# Designing a minibinder for a Streptomyces NPCBM/NEW2 domain

The target is an NPCBM/NEW2 domain-containing protein from Streptomyces.

Target sequence: MACGQGPSAGTHALSDLTWTSAANGWGPVERDRSNGEQAAGDGKTLTIGGTTYPKGLGTHAASTVTYYLGGTCTAFKASVGVDDEVGAKGSVDFQVYRDGALATDSGKVTGADAAKAISADVSGANELKLVVTDSGDGVDYDHADWAAPQLTCS

Starting binder sequence: ESEMERFERLYQELEQYAEEKGFPFLSQGFSEFMRARNPGMTLEQLREAQRRFNQQYQQYQQYQKRRAA

Predicted structure:
């Protein structure tokens, strides 16, 4: 259950860190690839609004990815959006929780939107949780990217 | 018939449905497929069906690996 030490000092792409748990709406959460289909590694380069991102998490709503921080990180940031692989459809909310408290909510983001920058102060937090919801529109097309997700630790 | 054999049939039916309808991703046809089988499903019921389908798929992959070994 507990993962011991939090991330080392420095700046980390979240996809390079081991999460404590992950749940995804369609297939596994993908590292550095879009959600794709049901199999691990079947996604493509993360692309939001025509911009490609080499690092990130490819998800499908509803999803939850949880990290143990150990109290030594200070900041989280990412560019979020629906991956271009599903076109202009799909709608999701990206939410960031620290120690169970909502820190950031993107609001509704659709497949037609450009990537949206979000951030959260995670100073002193033991847990970071990334949540993607389907925004109430349905369960299809919600291929959601956390692009360039960066965690700064000391 | 085992739970995984029933799931295998369901998964193959979804694949066939998506091919016939021209969906590039199975996830794009899931709601329509489920409602064709169970008319009147609500959004909450579709959310639960999606969660169950994905969980079963994870078990199914392990089942297939054992059969291939």
């Amino acid at each position: 259950m507990a993962c011991g030490q939090g991330p080392s000092a420095g700046t980390h792409a979240l996809s390079d860190l081991t999460w404590t748990s992950a749940a995804n709406g369609w297939g596994p959460v993908e590292r550095d690839r879009s959600n794709g289909e049901q199999a691990a590694g079947d996604g493509k380069t993360l692309t939001i609004g025509g911009t490609t991102y080499p690092k990130g998490l490819g998800t499908h709503a509803a999803s939850t990815v949880t990290y143990y921080l150990g109290g030594t990180c200070t900041a989280f940031k990412a560019s979020v959006g629906v991956d271009d692989e599903v076109g202009a459809k799909g709608s999701v909310d990206f939410q960031v929780y620290r120690d169970g408290a909502l820190a950031t909510d993107s609001g509704k983001v659709t497949g037609a939107d450009a990537a949206k920058a979000i951030s959260a102060d995670v100073s002193g937090a033991n847990e970071l949780k990334l949540v993607v919801t389907d925004s109430g529109d349905g369960v299809d097309y919600d291929h959601a990217d956390w692009a360039a997700p960066q965690l700064t630790c000391s | 018939e085992s739970e995984m054999e029933r799931f295998e049939r369901l998964y193959q039916e979804l694949e066939q449905y998506a091919e016939e309808k021209g969906f590039p991703f199975l996830s794009q046809g899931f709601s329509e497929f489920m409602r064709a089988r169970n008319p009147g499903m609500t959004l909450e019921q579709l959310r639960e069906a999606q969660r169950r389908f994905n969980q079963q798929y994870q078990q199914y992959q392990q089942y297939q690996k054992r059969r291939a070994a």

Every structure and every effect on binding described here is predicted by computation, not measured.

## Round 1: S31->Y and Q50->V

Q: Do the binder mutations S31->Y and Q50->V loosen its hold on the target?

A: Yes, the predicted hold is far weaker. In the starting design, S31 on the binder's second helix hydrogen-bonds to target D140. Q50, on the third helix, rests against target G25 and W26 and hydrogen-bonds to the backbone of target V139. With both replaced, the model cannot place the binder reliably.

Tyrosine may be too bulky for the serine's spot, and valine has no polar group to offer a backbone. Either could be responsible, since they change together. The starting design remains the best design so far.

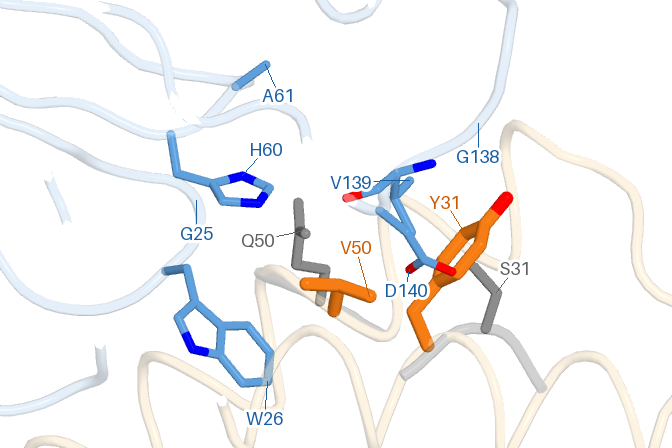
S31->Y and Q50->V laid onto the starting pose near target G25, W26, V139 and D140, with old side chains in gray, new ones in orange and target residues in blue. Throughout, dashed lines are the polar contacts of just the one model drawn; some don't hold up in repeat predictions, and the text doesn't count them.

## Round 2: L10->F

Q: What is your verdict on L10->F: a help, a hindrance, or neither?

A: Neither, by prediction. Position 10 lies on the binder's first helix, and neither leucine nor the larger phenylalanine makes lasting contact with the target. Elsewhere, binder N54 stops leaning on target G25, at no evident cost. L10 stays.

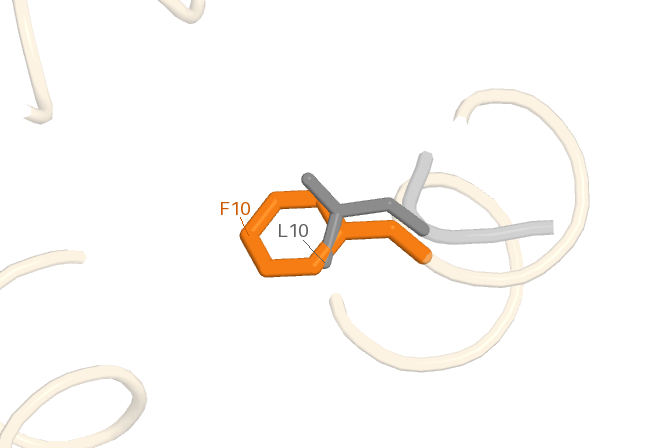
L10->F, with no target residue near enough to draw.

## Round 3: Q28->Y

Q: What would you predict Q28->Y does to target engagement?

A: Probably nothing of note. Q28, on the binder's second helix, lies against target Y141. Tyrosine keeps that contact, adds a hydrogen bond to Y141 through its own backbone, and reaches farther to touch target V86 and bond to the backbone of target E85. Binder N54 again loses touch with target G25.

These added contacts bring no predicted gain, a reminder that touching more of the target need not mean binding it better. The mutation is set aside.

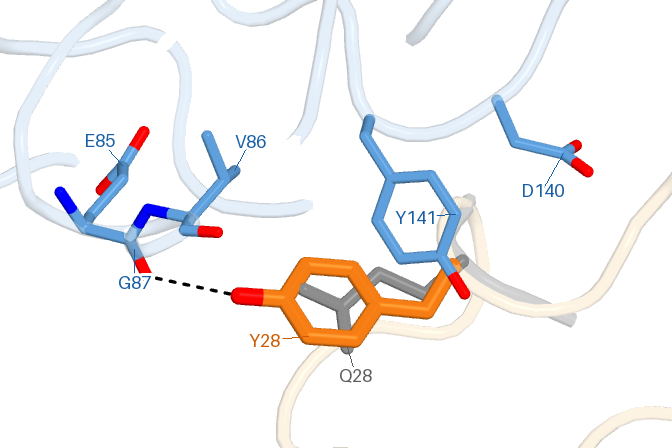
Q28->Y beside target E85, V86 and Y141.

## Round 4: S27->Q and N54->R

Q: Is the binder improved by S27->Q together with N54->R?

A: It appears not; predicted binding is about the same. S27, on the binder's second helix, sits against target W26 and hydrogen-bonds to target H143. The longer glutamine stays on W26 but bonds instead to target H60 and D140 and to the backbone of V139 and Y141.

On the third helix, N54 touches target G25 and W26 and bonds to the backbone of N24 and G27. Arginine trades this for contact with G27 and a hydrogen bond to target Q38. Binder Q50 also moves its bond from the target backbone at V139 to G25, and binder S31 loses its backbone bond to D140. Gains and losses may cancel, and neither mutation is kept.

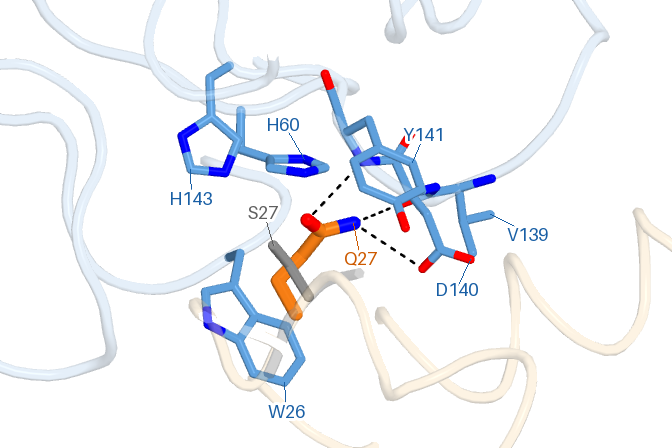
S27->Q among target W26, H60, V139, D140, Y141 and H143.

## Round 5: F25->H

Q: Does F25->H reduce how well the binder holds on?

A: No, the modelled hold is essentially unaffected. F25, in the loop before the binder's second helix, spreads across target G36, E37, E85, V86 and H143. The smaller, more polar histidine gives up E85 and V86 but hydrogen-bonds to E37, which may compensate. Binder Q50 meanwhile switches its backbone partners from target V139 to G25 and A61. F25 is retained.

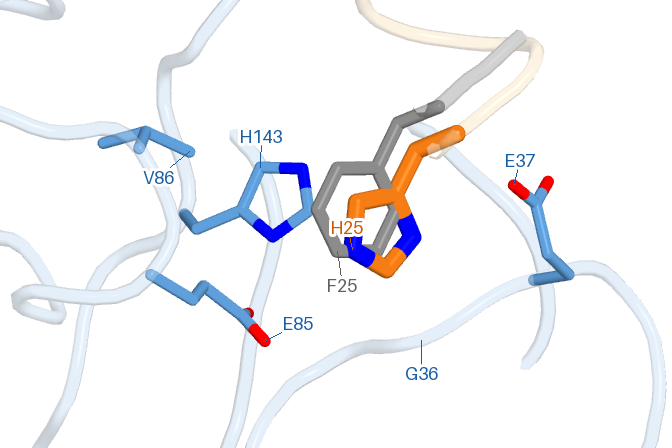
F25->H near target G36, E37, E85, V86 and H143.

## Round 6: F30->S

Q: Would you call F30->S a help, a hindrance, or neither for binding?

A: A severe hindrance, the prediction says. F30, on the binder's second helix, presses against target W26, as do binder L14, L26, S27, Q50, F53 and N54. With serine here, no convincing arrangement of the complex emerges.

Tryptophan offers a broad, mostly nonpolar ring that suits a phenylalanine neighbor. A small polar serine probably leaves a gap beside it, and may also loosen the packing between the binder's own helices. F30 stays.

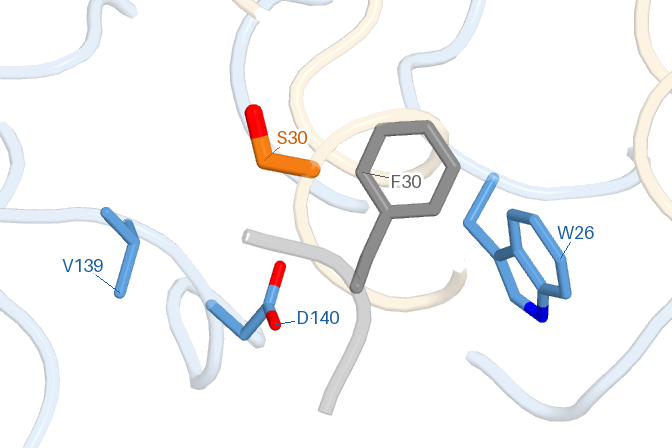
F30->S next to target W26, V139 and D140.

## Round 7: L43->Y and F53->H

Q: How should L43->Y and F53->H affect engagement with the target?

A: Probably very little, going by the model. Both sit on the binder's third helix. L43 touches target G136 and G138. Tyrosine extends that contact to target D134 and V139, and hydrogen-bonds to D134 and the backbone of both glycines.

Histidine at 53 keeps a flat ring against target W26, as phenylalanine does, and adds a hydrogen bond to target Q38. Both mutations look chemically reasonable, but the pair gives no net benefit, and one could be masking the other. Neither is carried forward.

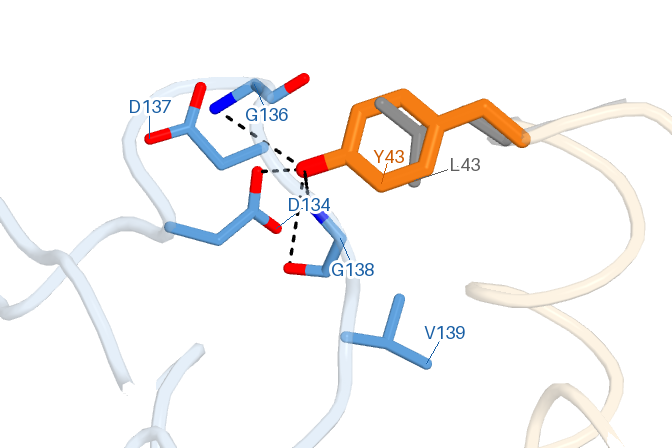
L43->Y along the target loop containing D134, G136, G138 and V139.

## Round 8: P24->R and N54->Q

Q: Do P24->R and N54->Q make this a better binder?

A: It appears so; predicted binding improves. P24, in the binder's loop, only grazes target E37. Arginine reaches over to lie against target K44, although that brings positive charges together. At 54, the longer glutamine keeps asparagine's contacts with target G25 and W26 and its bond to the backbone of G27, while dropping the bond to N24.

These contacts do not readily explain the gain. Removing proline might relax the loop, or glutamine might fit better beside W26, but the round cannot separate the two. Both mutations enter the best design so far.

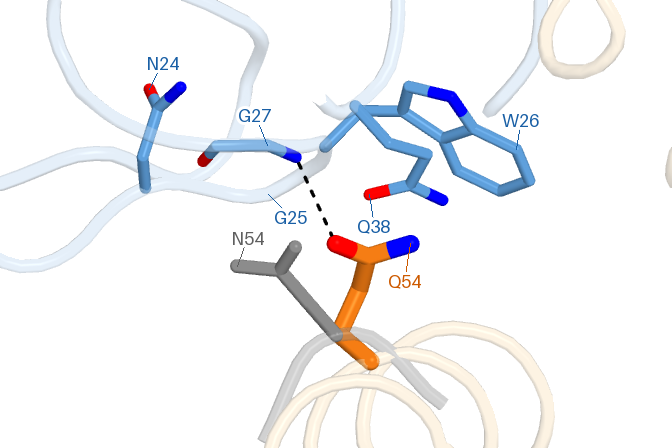
N54->Q beside target N24, G25, W26 and G27.

## Round 9: F25->Y

Q: Does the binder's grip suffer from F25->Y?

A: No, the computed grip is much the same. Tyrosine keeps this loop position against target G36, E37, E85 and H143, losing V86 and gaining a hydrogen bond to E85. Taken with the histidine result, this suggests that the site accepts various rings and gives little reward for an added polar group. F25 remains.

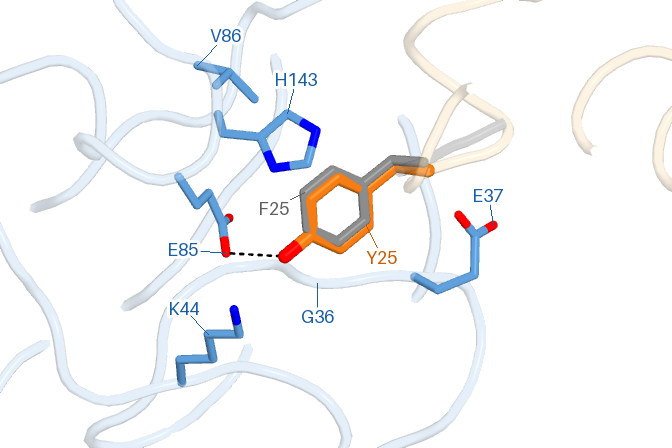
F25->Y among target G36, E37, E85, V86 and H143.

## Round 10: R24->K

Q: How do you judge R24->K: helpful, harmful, or neither?

A: Neither, really, in the prediction. Lysine keeps the binder loop's positive charge but leaves target K44 and only brushes target E85. Binder R47 also loses its packing against target V139. Since the outcome barely moves, arginine's contact with K44 seems unlikely to be the source of the gain in round 8. R24 is kept.

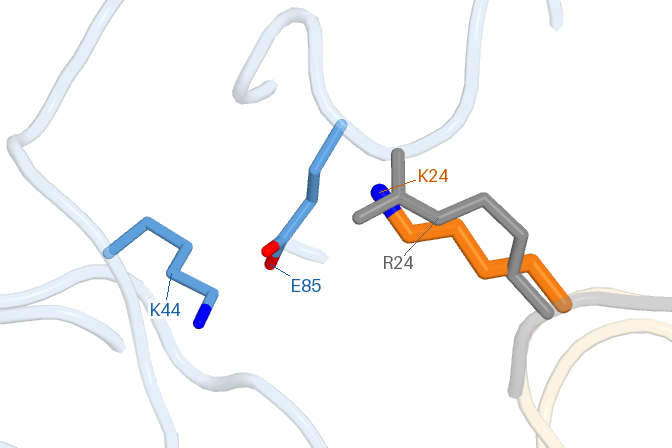
R24->K near target K44 and E85.

## Round 11: Q28->D

Q: What consequence do you expect from Q28->D for target engagement?

A: Stronger engagement is predicted. Where glutamine simply rests on target Y141, aspartate also hydrogen-bonds to that residue's backbone and to target H143. The gain comes even though binder F25 loses contact with target G36 and V86, and binder L46 with target V139.

A short, negatively charged side chain is a good hydrogen-bond acceptor and has little flexibility to lose on binding. Tyrosine here made new contacts without benefit, so the advantage may lie in aspartate's compact fit toward H143. D28 joins the best design so far.

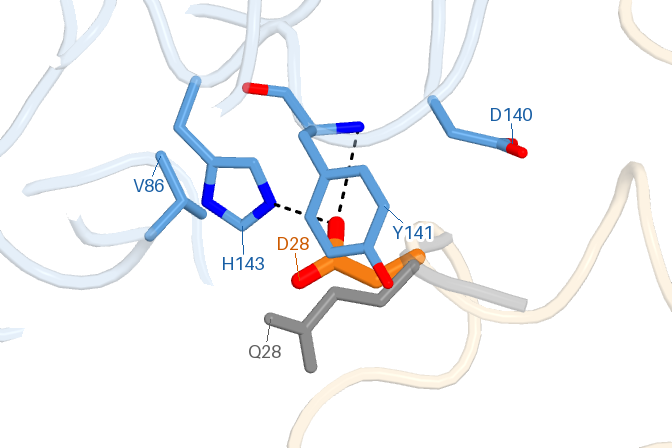
Q28->D beside target Y141 and H143.

## Round 12: R9->Q

Q: Is the binder any better with R9->Q?

A: It appears not; predicted binding hardly changes. This mutation removes a positive charge from the binder's first helix, where neither side chain stays in touch with the target. R9 is left in place.

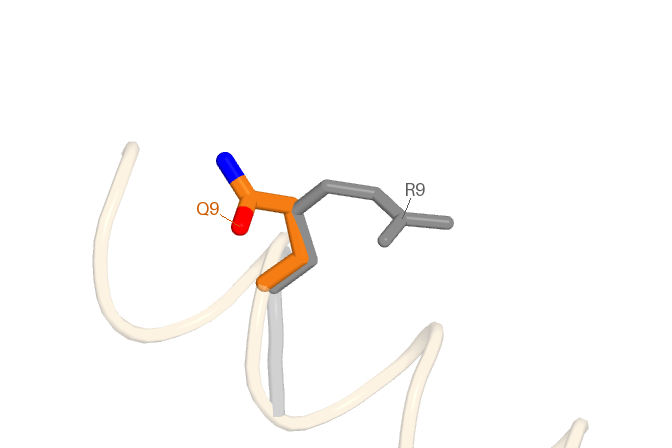
R9->Q, with no target residue close enough to show.

## Round 13: R47->A

Q: Does R47->A weaken the binder's hold on the target?

A: No, the predicted hold becomes firmer. R47, on the binder's third helix, forms a salt bridge with target D134, whereas alanine only skims D134 and V139. Other contacts shift too. Binder Q50 gains packing on target W26 and a hydrogen bond to the backbone of G25, binder L43 moves from target G136 to D137, and binder D28 loses its bond to the backbone of target Y141.

An exposed salt bridge can be worth little, because both charges are already well served by water. Trimming the arginine may let the helix settle more snugly toward W26, and alanine also favors helical structure. A47 is carried into the best design so far.

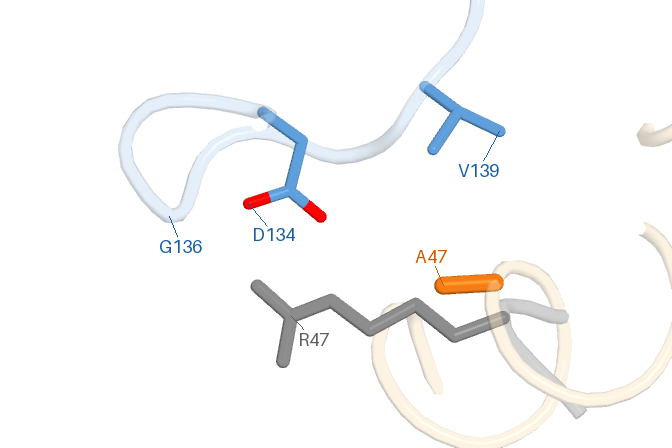
R47->A near target D134, G136 and V139.

## Round 14: R6->Q and Q55->E

Q: Are R6->Q and Q55->E a help, a hindrance, or neither?

A: Neither, according to the model. These mutations, on the binder's first and third helices, make it more negative, but neither position has a stable target partner before or after. A hydrogen bond from binder R24 to the backbone of target E85 disappears without apparent penalty. The pair is not adopted.

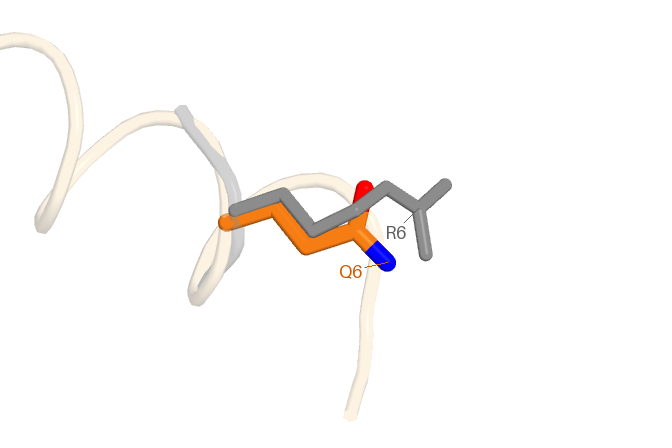
R6->Q, with no target residue within drawing range.

## Round 15: M41->L

Q: Can you predict how M41->L changes engagement?

A: Probably not at all. Position 41 is in the loop leading into the binder's third helix. One hydrophobic side chain replaces another, and neither settles against the target. M41 stays.

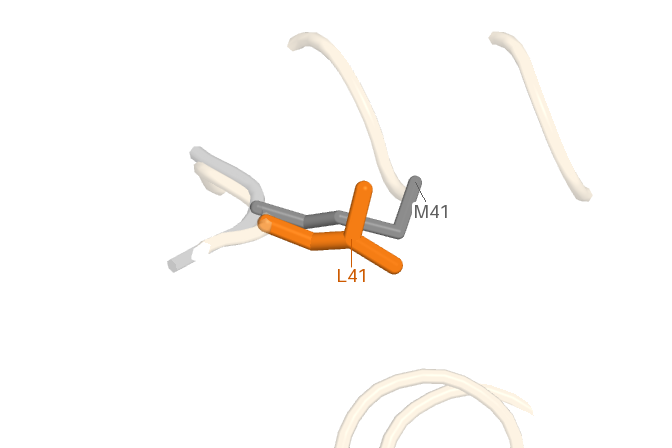
M41->L, with no target residue nearby to draw.

## Round 16: E19->K

Q: Does E19->K improve the binder?

A: It appears not; computed binding stays about level. The charge reverses on the binder's first helix, but neither glutamate nor lysine finds a consistent partner on the target, which likely explains the indifference. E19 is retained.

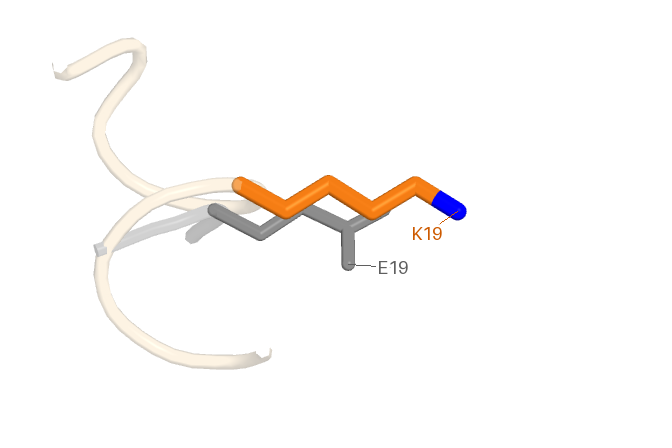
E19->K, too far from the target for any of its residues to appear.

## Round 17: E3->S

Q: Is the hold on the target reduced by E3->S?

A: No, it is predicted to stay much as it is. Near the beginning of the binder's first helix, neither the acidic glutamate nor the small, neutral serine has a lasting target contact. E3 remains.

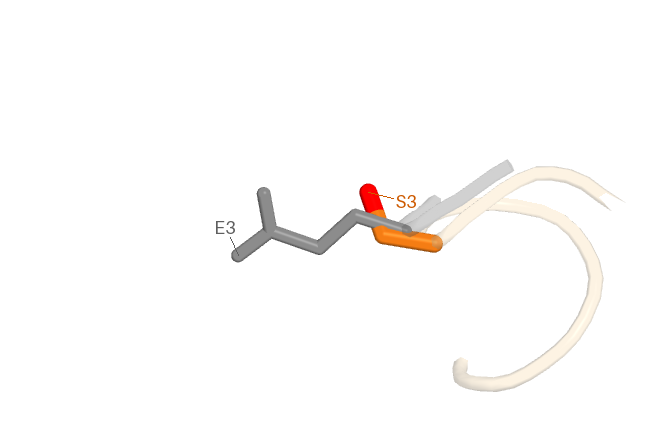
E3->S, with no target residue close enough to include.

## Round 18: L14->I

Q: What is your verdict on L14->I for binding: help, hindrance, or neither?

A: A predicted hindrance. L14 reaches from the binder's first helix to target W26, and isoleucine no longer maintains that contact. The two side chains have the same atoms, but isoleucine branches closer to the backbone, so it probably cannot present the same surface to the ring. Shape seems to matter here as well as hydrophobicity, and L14 is kept.

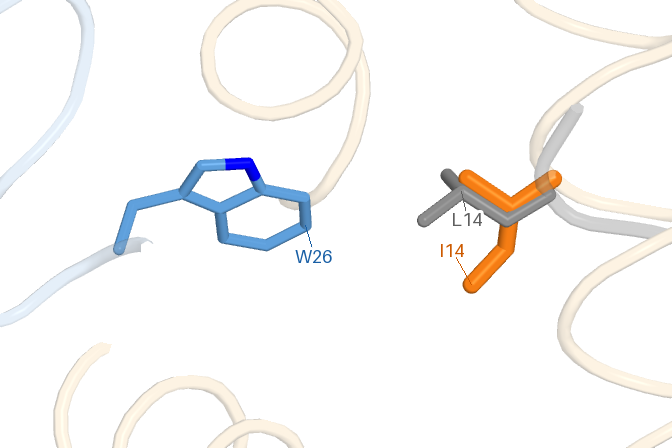
L14->I beside target W26.

## Round 19: R6->Q

Q: What do you predict for target engagement with R6->Q alone?

A: Probably no change. As in round 14, neither arginine nor glutamine at this first-helix position keeps contact with the target. The neutral result for that pair therefore seems not to have hidden opposing effects. R6 stays.

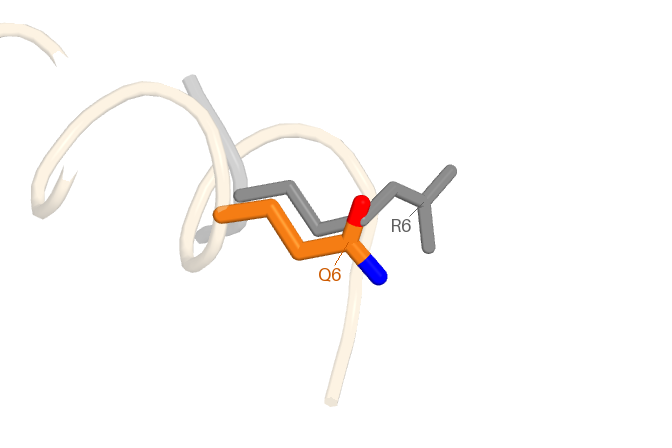
R6->Q on its own, with no target residue near enough to be drawn.

## What this target wants from a binder

The best design overall carries P24->R, Q28->D, R47->A and N54->Q. It is predicted to bind far better than the starting design, with a confidently modelled interface.

Final binder sequence: ESEMERFERLYQELEQYAEEKGFRFLSDGFSEFMRARNPGMTLEQLAEAQRRFQQQYQQYQQYQKRRAA

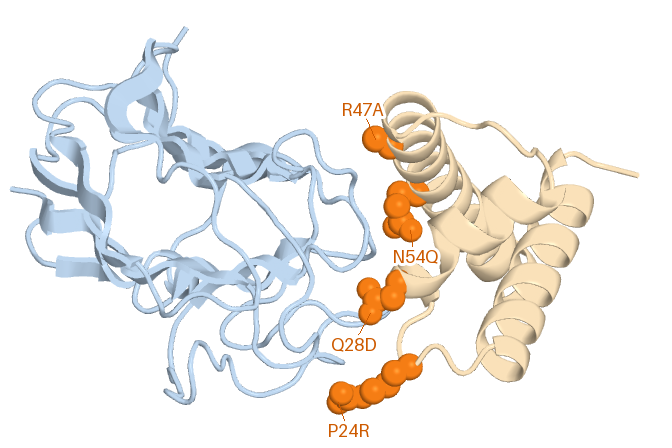
The final complex, with the target in pale blue, the binder in pale orange and the side chains that differ from the start as orange spheres.

The predictions favor a close-fitting cradle around target W26, built from binder L14, L26, S27, F30, Q50, F53 and Q54. Leucine at 14 and phenylalanine at 30 have the clearest support.

Around that center, they favor well-placed polar groups. Binder D28 bonds to target H143, S31 to target D140, Q50 to the target backbone at G25 and A61, and Q54 to target Q38. R24 and Q54 are supported only as a pair, and lysine serves about as well at 24. Position 25 accepts phenylalanine, tyrosine or histidine, while 47 does better with alanine than with a salt-bridging arginine.

The predictions argue against a small polar residue at 30, isoleucine at 14, and tyrosine at 31 combined with valine at 50. They show no reward for the changes tried away from the interface, or for adding contacts for their own sake.